The surface in question, on a nucleotide-binding universal stress protein (UspA family) from Cohaesibacter, is formed mainly by helices and their neighboring loops. It mixes aromatic and aliphatic side chains with polar and acidic ones. The binder is a 70-residue minibinder.

Target sequence: MVNKILVAIDIEHRDSAVRALKQAKLLAEACDAEIHVCFVLAYGFYDYVKPFLVEEVLKDTIANVKVELVGVIRQAGLSDEFVSRHVLKGGVHQQILLLAEKLKPAYIVLNGHSPDATSGVTGPVTAHIARLAPCNLLIVK

Starting binder: MSEKEKKLMEEITKKIQKAQKKMAENPESLEEAEEIINEIEEDVEKMPSGKVLLKNVVKALRKQLKKAKQ

The two are predicted to dock like this:
Amino acid sequence: MVNKILVAIDIEHRDSAVRALKQAKLLAEACDAEIHVCFVLAYGFYDYVKPFLVEEVLKDTIANVKVELVGVIRQAGLSDEFVSRHVLKGGVHQQILLLAEKLKPAYIVLNGHSPDATSGVTGPVTAHIARLAPCNLLIVK
Amino acid sequence: MSEKEKKLMEEITKKIQKAQKKMAENPESLEEAEEIINEIEEDVEKMPSGKVLLKNVVKALRKQLKKAKQ
């Protein structure tokens, strides 16, 4: 039985994503755990762009995201060969929670960077996960 | 999504449709289509999130433009 750490990052906020991965590295070393990294390609208000998301554009986007994930992983001092990578599509907190149900990680690590995290209350994604997570949660600021 | 974010997405969507129509109309419209794509790219940089998808939509529009110029 291998412990797992699920790290949900936002590659559009690279510095905070790297900080979250560095903390996840320390936690994984302490727990003798595998690291799983995910990024959710949010379909939030994408009804507006849905007609333009033909299969080829979506495939190219996923490929570019995978390349960007490797860059963030390496910048955090991790070998991308030993980090499992997950590119998810849909609602951000829902997809993170679904993956957590599948992986059953010991911890979910979130970067606390959010446009709405301005008052000591975490952003909407973080708040939803804190309420619903099936395991321990680490919020990296 | 904030009201400002929603309005920016609506503007981006309208511009995407306009650029695609201009590229499909005739060769004389291709310079106008390019100007619209440049505006879309600027608007995408203002988005607080979703840039990964939107940047790839812009990339696809520029590919369409390049093909139409041939």
């Amino acid at each position: 039985m291998v412990n797992k750490i699920l790290v949900a990052i936002d590659i559009e906020h690279r510095d905070s994503a790297v900080r979250a991965l560095k903390q996840a590295k320390l936690l994984a070393e302490a727990c003798d755990a595998e690291i799983h990294v995910c990024f959710v390609l949010a379909y939030g208000f994408y009804d507006y762009v849905k007609p333009f998301l033909v299969e080829e554009v979506l495939k190219d986007t996923i490929a570019n995201v995978k390349v960007e994930l490797v860059g963030v992983i390496r910048q955090a001092g991790l070998s991308d060969e030993f980090v499992s990578r997950h590119v998810l599509k849909g609602g951000v907190h829902q997809q993170i929670l679904l993956l957590a149900e599948k992986l059953k990680p010991a911890y979910i690590v979130l970067n606390g960077h959010s446009p709405d995290a301005t008052s000591g209350v975490t952003g909407p994604v973080t708040a939803h996960i804190a309420r619903l997570a099936p395991c321990n949660l680490l919020i990296v600021k | 999504m904030s009201e400002k974010e929603k309005k920016l997405m609506e503007e981006i969507t309208k511009k995407i449709q306009k650029a695609q129509k201009k590229m499909a109309e005739n060769p004389e419209s291709l310079e106008e289509a390019e100007e619209i794509i440049n505006e879309i790219e600027e608007d995408v940089e203002k988005m607080p999130s979703g840039k990964v998808l939107l940047k790839n939509v812009v990339k696809a529009l520029r590919k369409q433009l390049k093909k139409a110029k041939q």

All structures and outcomes here come from structure prediction, and no binding has been measured. The starting binder has no reliably predicted position on the target. Each new design is built from the best design so far and compared with it.

The first design changes Met9 to Leu in the binder's first helix, where no contacts can yet be assigned. This binder is predicted to bind about as strongly as the start. It still has no settled position, so the exchange reveals little, and Met9 stays.

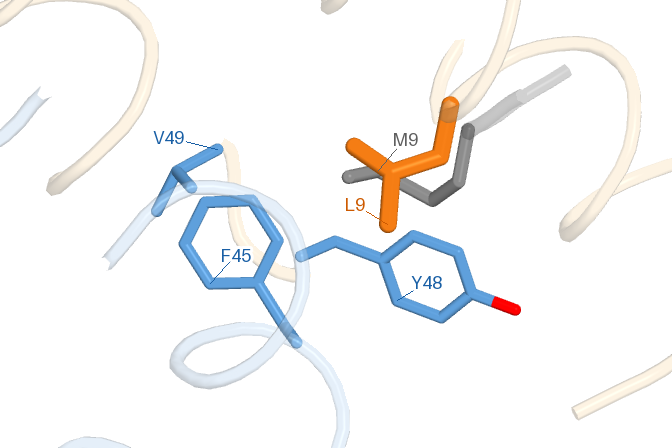
Met9 to Leu near target Phe45, Tyr48 and Val49, with the old side chain in gray, the new one in orange and target residues in blue. Only one of the repeated predictions is pictured each time, with dashes for its possible hydrogen bonds; some don't hold up in repeat predictions, and the text doesn't count them.

In the third helix, Val52, likewise without assignable contacts, is changed to Lys. The variant is predicted to bind the target better. A defined complex appears, in which Lys52 rests against target Ile11 and Glu12, makes a backbone hydrogen bond to Glu12 and forms a salt bridge with Glu68. A long chain with a charged tip plausibly suits this partly hydrophobic, partly acidic site, though the charge need not be the cause. Lys52 is carried forward.

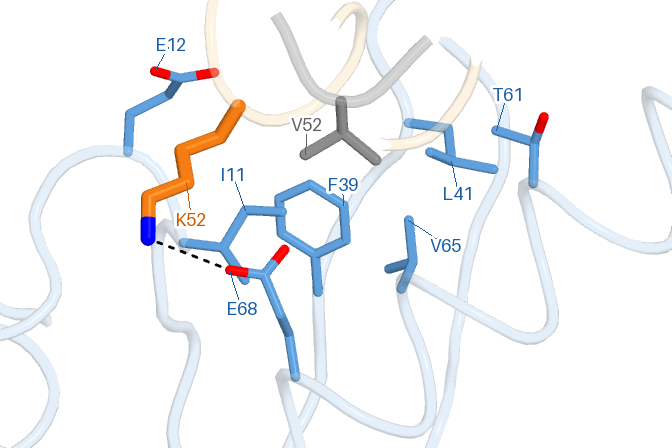
Val52 to Lys, with target Ile11, Glu12, Val65 and Glu68.

The next design combines Gln20 to Met with Asn56 to Tyr. Gln20 touches target Val54 and hydrogen-bonds to the backbone of Phe52 and Val54, while Asn56 lies against target Asn64 and Val65 and hydrogen-bonds to Asn64 and Glu68. The model says the pair leaves the interface about as strong. Met20 keeps the Val54 contact without the hydrogen bonds, and Tyr56 keeps the packing and the bond to Glu68. The mutations may each be neutral or may offset one another, and neither is kept.

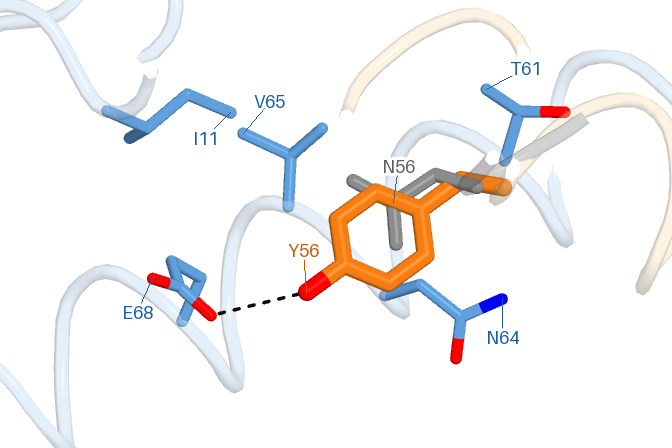
Asn56 to Tyr, with target Asn64, Val65 and Glu68.

Gln20, with its bonds to the target backbone, is now changed alone to Leu. The result is a predicted loss of affinity, and the binder no longer takes a dependable position. Leucine cannot make those bonds, but neither can methionine, so its branched shape may be part of the difficulty. Gln20 stays.

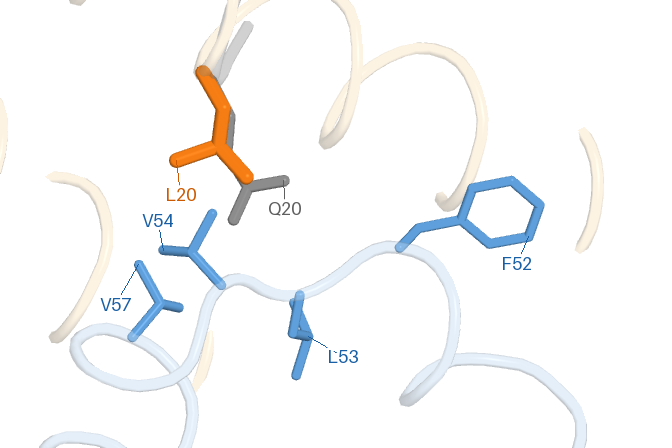
Gln20 to Leu, with target Phe52, Leu53, Val54 and Val57.

Another design changes the same Gln20, beside target Phe52 and Val54, to Lys. This is predicted to make the binder bind far worse, and again no trustworthy complex emerges. A charge may be poorly accommodated against this largely hydrophobic stretch. The mutation is dropped.

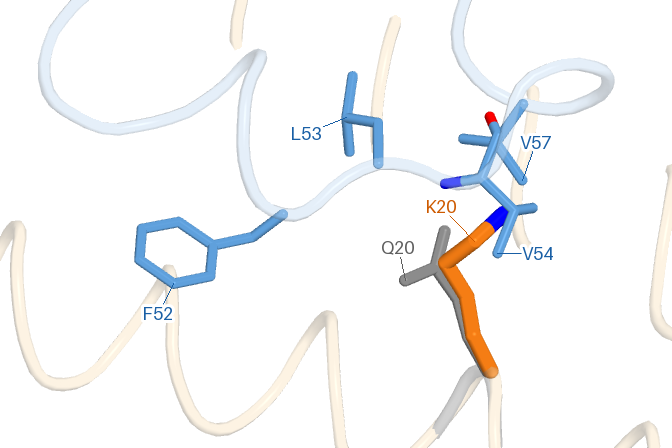
Gln20 to Lys, laid onto the earlier design's pose, with target Phe52, Leu53, Val54 and Val57.

Binder Lys52, which touches target Ile11 and Glu12 and pairs with Glu68, is changed to Met. In the best design so far, this mutation preserves predicted binding. Met52 packs against target Ile11, Glu12, Val65 and Glu68. The binder shifts, so that its Gln20 loses hold of the target backbone while its Ile16 reaches target Phe52 and its Leu53 and Asn56 reach target Thr61. The salt bridge thus appears dispensable, at least when other contacts can adjust. Lys52 remains.

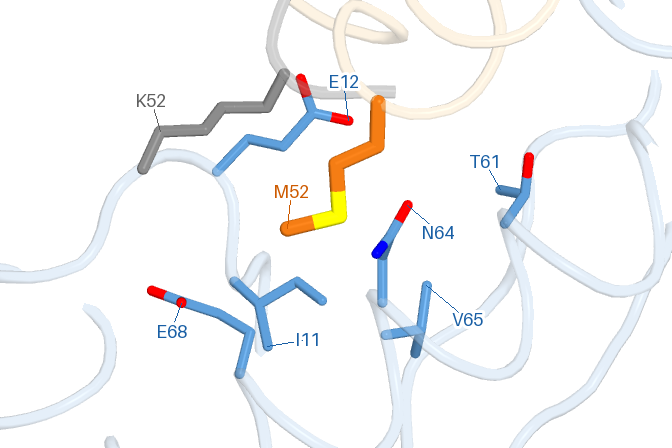
Lys52 to Met, with target Ile11, Glu12, Val65 and Glu68.

The same Lys52, between the target's Ile11 loop and Glu68, is next changed to Tyr. This binder is predicted to bind far more weakly than the best design so far, and its placement becomes uncertain. A broad, rigid ring probably fits badly where flexible lysine and methionine are accepted. It is not kept.

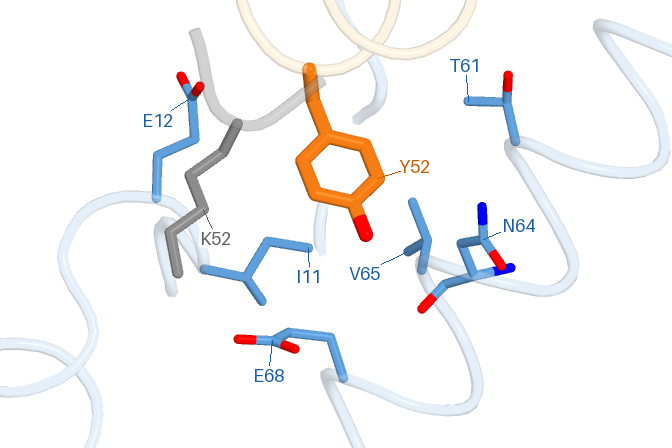
Lys52 to Tyr, with target Ile11, Glu12, Val65 and Glu68.

Back in the first helix, Thr13, which touches target Phe52, is changed to Leu. The variant is predicted to bind the target far better. Leu13 reaches target Tyr48 and Val49 as well as Phe52, although binder Met1 leaves Tyr48. The likely reason is that leucine fills this hydrophobic patch more completely than the short, polar threonine. Leu13 is carried forward.

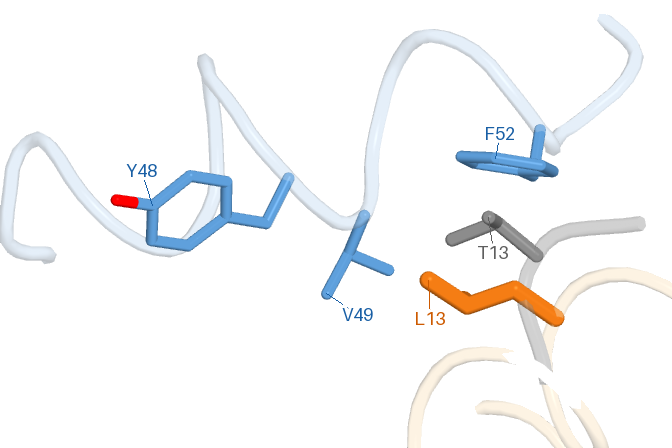
Thr13 to Leu, with target Tyr48, Val49 and Phe52.

Binder Gln64, which lies against target Glu56 from the third helix, is changed to Phe. The model says the interface holds at about the same strength. The ring touches target Val54, Glu56 and Val57, while binder Gln20 loses contact with Val57, so one contact may simply replace another. Gln64 stays.

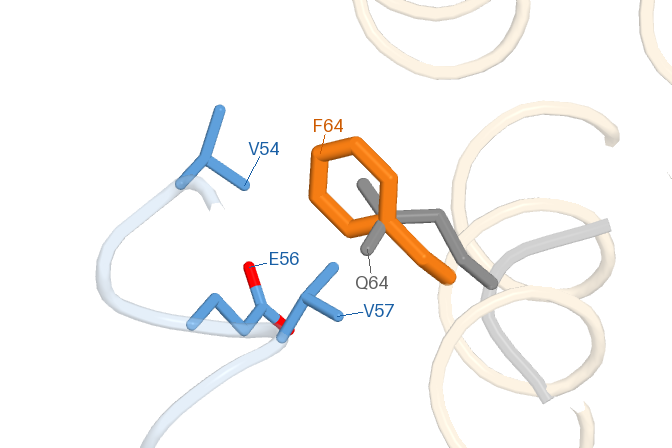
Gln64 to Phe, with target Val54, Glu56 and Val57.

One turn earlier, binder Ala60 sits against target Val57 and Asp60 and is changed to Leu. A large loss of affinity is predicted, with no reliable arrangement of the two proteins. The helices probably approach so closely here that a methyl group fits but leucine does not. Ala60 stays.

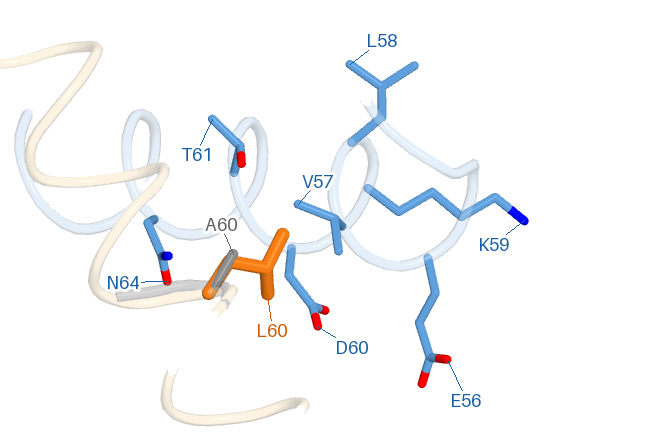
Ala60 to Leu, laid onto the earlier design's pose, with target Val57, Asp60 and Thr61.

Binder Leu53, which touches target Phe45 and makes a backbone hydrogen bond to Glu12, is changed to Phe. This is predicted to make the binder bind better. Phe53 keeps the hydrogen bond and now packs among target Gly44, Tyr46, Val49, Thr61 and Val65. Elsewhere, binder Met1 regains target Tyr48 and Lys52 leaves target Ile11. The ring seems to occupy a hydrophobic hollow that leucine leaves partly empty, and it is carried forward.

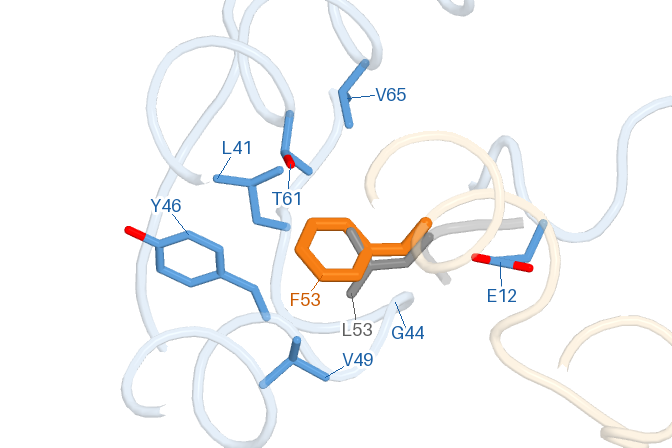
Leu53 to Phe, with target Glu12, Gly44, Tyr46, Val49, Thr61 and Val65.

Lys52 to Val is then combined with Asn56 to Leu. Lys52 at this stage touches target Glu12 and pairs with Glu68, but also lies near the like charge of target Arg14. Asn56 rests on target Asn64 and Val65. Together, the mutations tighten predicted binding. Val52 packs against target Ile11, Glu12 and Glu68, Leu56 adds packing against Glu68, and both keep their backbone hydrogen bonds. Binder Phe53 gains target Leu41 and Phe45 while leaving Gly44, and Met1 again leaves target Tyr48.

Better nonpolar packing and relief of charge repulsion could both contribute, but neither mutation can be credited alone. Both are carried forward. Valine is the starting residue at position 52, which suggests that its value depends on the rest of the interface.

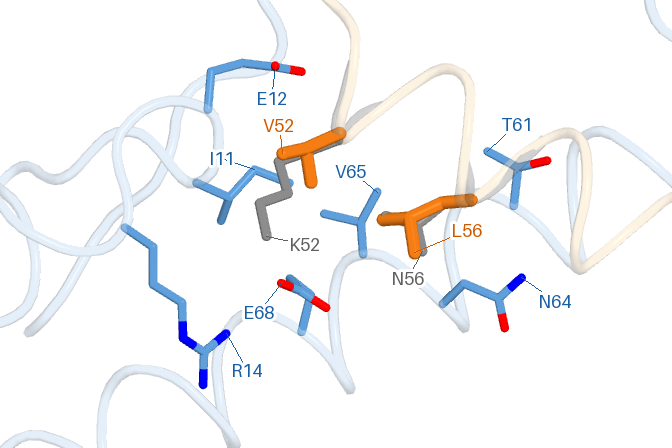
Lys52 to Val and Asn56 to Leu, with target Ile11, Glu12, Arg14, Asn64, Val65 and Glu68.

The new Leu56, lying across target Asn64, Val65 and Glu68, is changed to Arg. This binder is predicted to bind more weakly than the best design so far. Arg56 keeps the contacts with Asn64 and Val65 and forms a salt bridge to Glu68. That ion pair may not repay the cost of drawing charged groups out of water, and Leu56 stays.

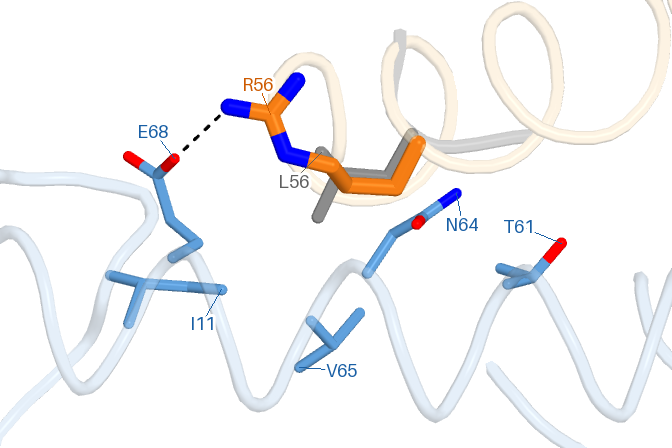
Leu56 to Arg, with target Asn64, Val65 and Glu68.

Gly50, in a binder loop that only grazes target Glu12 and Phe45, is changed to Lys. The variant is predicted to bind about as well. Lys50 packs against Phe45, but binder Phe53 loses target Tyr46 and Val49, which may cancel any benefit. Gly50 stays.

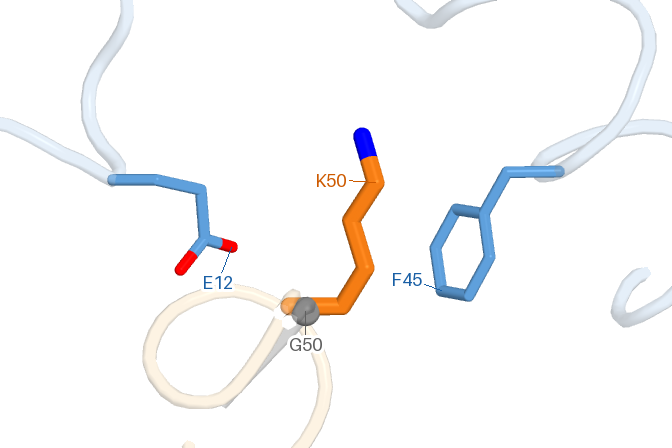
Gly50 to Lys, with target Glu12 and Phe45.

Another design pairs Gln17 to Asn with Lys59 to Ala. Gln17 rests on target Phe52, and Lys59 on target Asn64. Predicted affinity is about level. Both shorter side chains only brush their former partners, which suggests that these contacts contribute little. Neither mutation is kept.

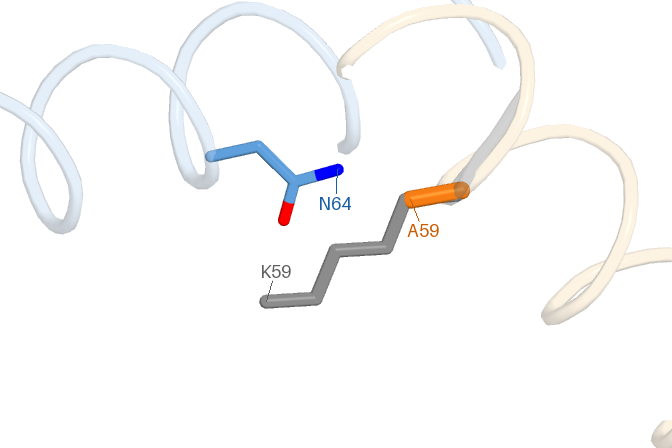
Lys59 to Ala, with target Asn64.

Binder Gln64, now only just reaching target Val57, is changed to Leu. This is predicted to make little difference to binding. Leu64 skims target Val54, Glu56 and Val57. Taken with the phenylalanine result, this suggests a rim position where added hydrophobic bulk earns little. Gln64 remains.

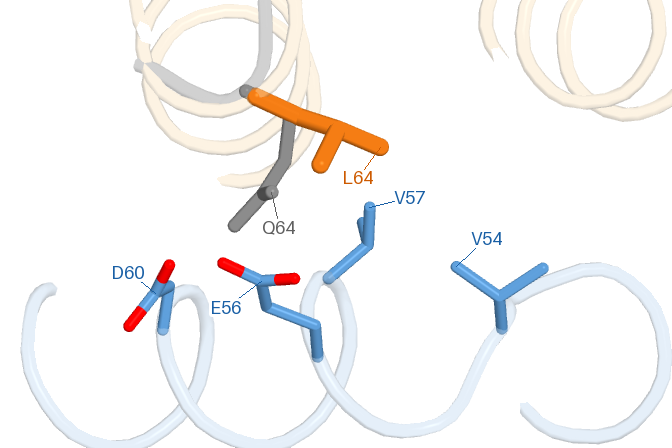
Gln64 to Leu, with target Val54, Glu56 and Val57.

Gln20, still bonded to the target backbone and now packed against target Leu53, Val54 and Val57, is changed to Ser. The mutation preserves predicted binding, although Ser20 retains only the Val54 contact. The hydrogen bonds therefore seem inessential in this design, and the earlier losses with leucine and lysine may owe more to what those residues introduce than to what they remove. Gln20 is retained.

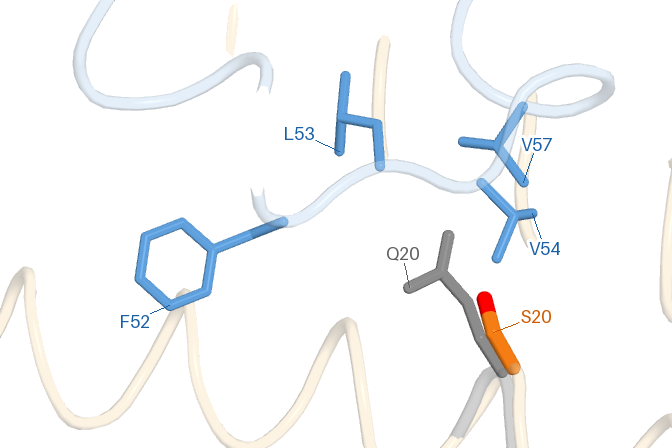
Gln20 to Ser, with target Phe52, Leu53, Val54 and Val57.

Binder Lys67, which forms a salt bridge with target Glu56, is changed to Phe. This binder is predicted to bind about as strongly as the best design so far. Phe67 makes no persistent contact with the target, so the bridge, probably exposed to water, appears to be worth little. Lys67 stays.

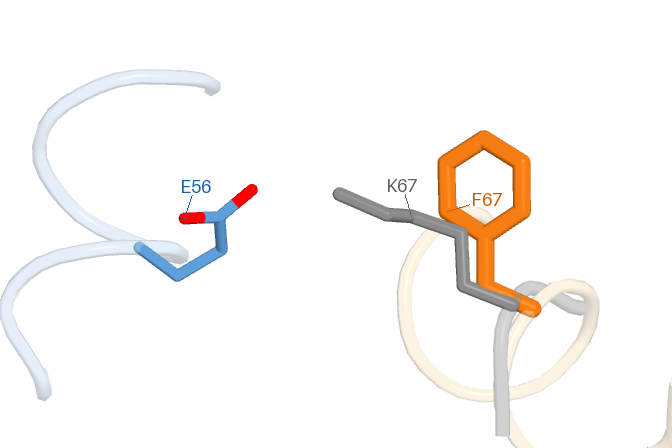
Lys67 to Phe, with target Glu56.

Leu13, seated among target Tyr48, Val49 and Phe52, is changed to Tyr. The variant is predicted to bind the target worse. Tyr13 touches the same residues, but binder Met9 loses target Phe45, binder Phe53 loses target Tyr46, and binder Val57 loses target Leu53. The larger ring may prop the surfaces apart. Leu13 stays.

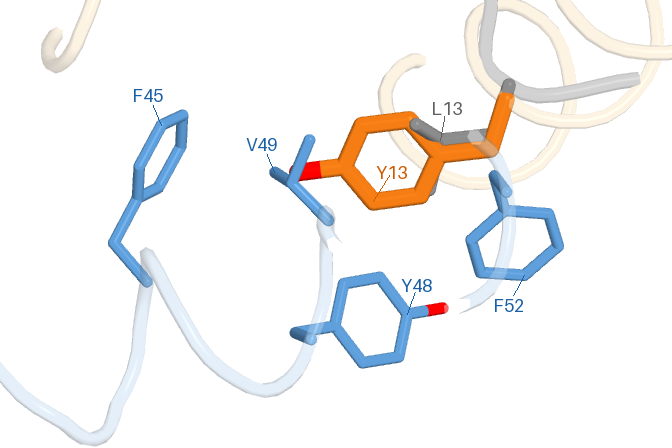
Leu13 to Tyr, with target Phe45, Tyr48, Val49 and Phe52.

The best design overall differs from the start by Thr13 to Leu, Leu53 to Phe and Asn56 to Leu. It is predicted to bind far better than the start, with a confidently modelled interface.

Final binder: MSEKEKKLMEEILKKIQKAQKKMAENPESLEEAEEIINEIEEDVEKMPSGKVFLKLVVKALRKQLKKAKQ

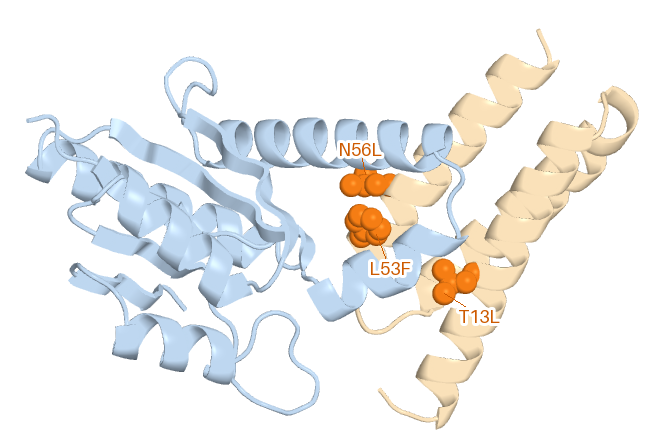
The whole final complex, with the target in pale blue, the binder in pale orange and the side chains that differ from the start as orange spheres.

On this target, the predictions favor hydrophobic side chains of well-matched size, presented by the binder's first and third helices. Position 13 is best served by leucine, against target Tyr48, Val49 and Phe52, with binder Met9 alongside on target Phe45 and Tyr48. Position 53 favors phenylalanine, set among target Leu41, Phe45, Tyr46, Val49, Thr61 and Val65. Valine at 52 and leucine at 56 are favored as a pair, covering target Ile11, Glu12, Asn64, Val65 and Glu68, while the backbone of binder residues 51 to 53 hydrogen-bonds to target Glu12. Position 60 appears to need a small residue such as alanine, and position 20 accepts glutamine or serine.

The predictions argue against tyrosine at 13 or 52, leucine at 60, leucine or lysine at 20, and arginine at 56. They show little response to the changes tried at 17, 50, 59, 64 and 67. Salt bridges to the target's Glu56 and Glu68 appear to offer less than a close fit to its hydrophobic surface.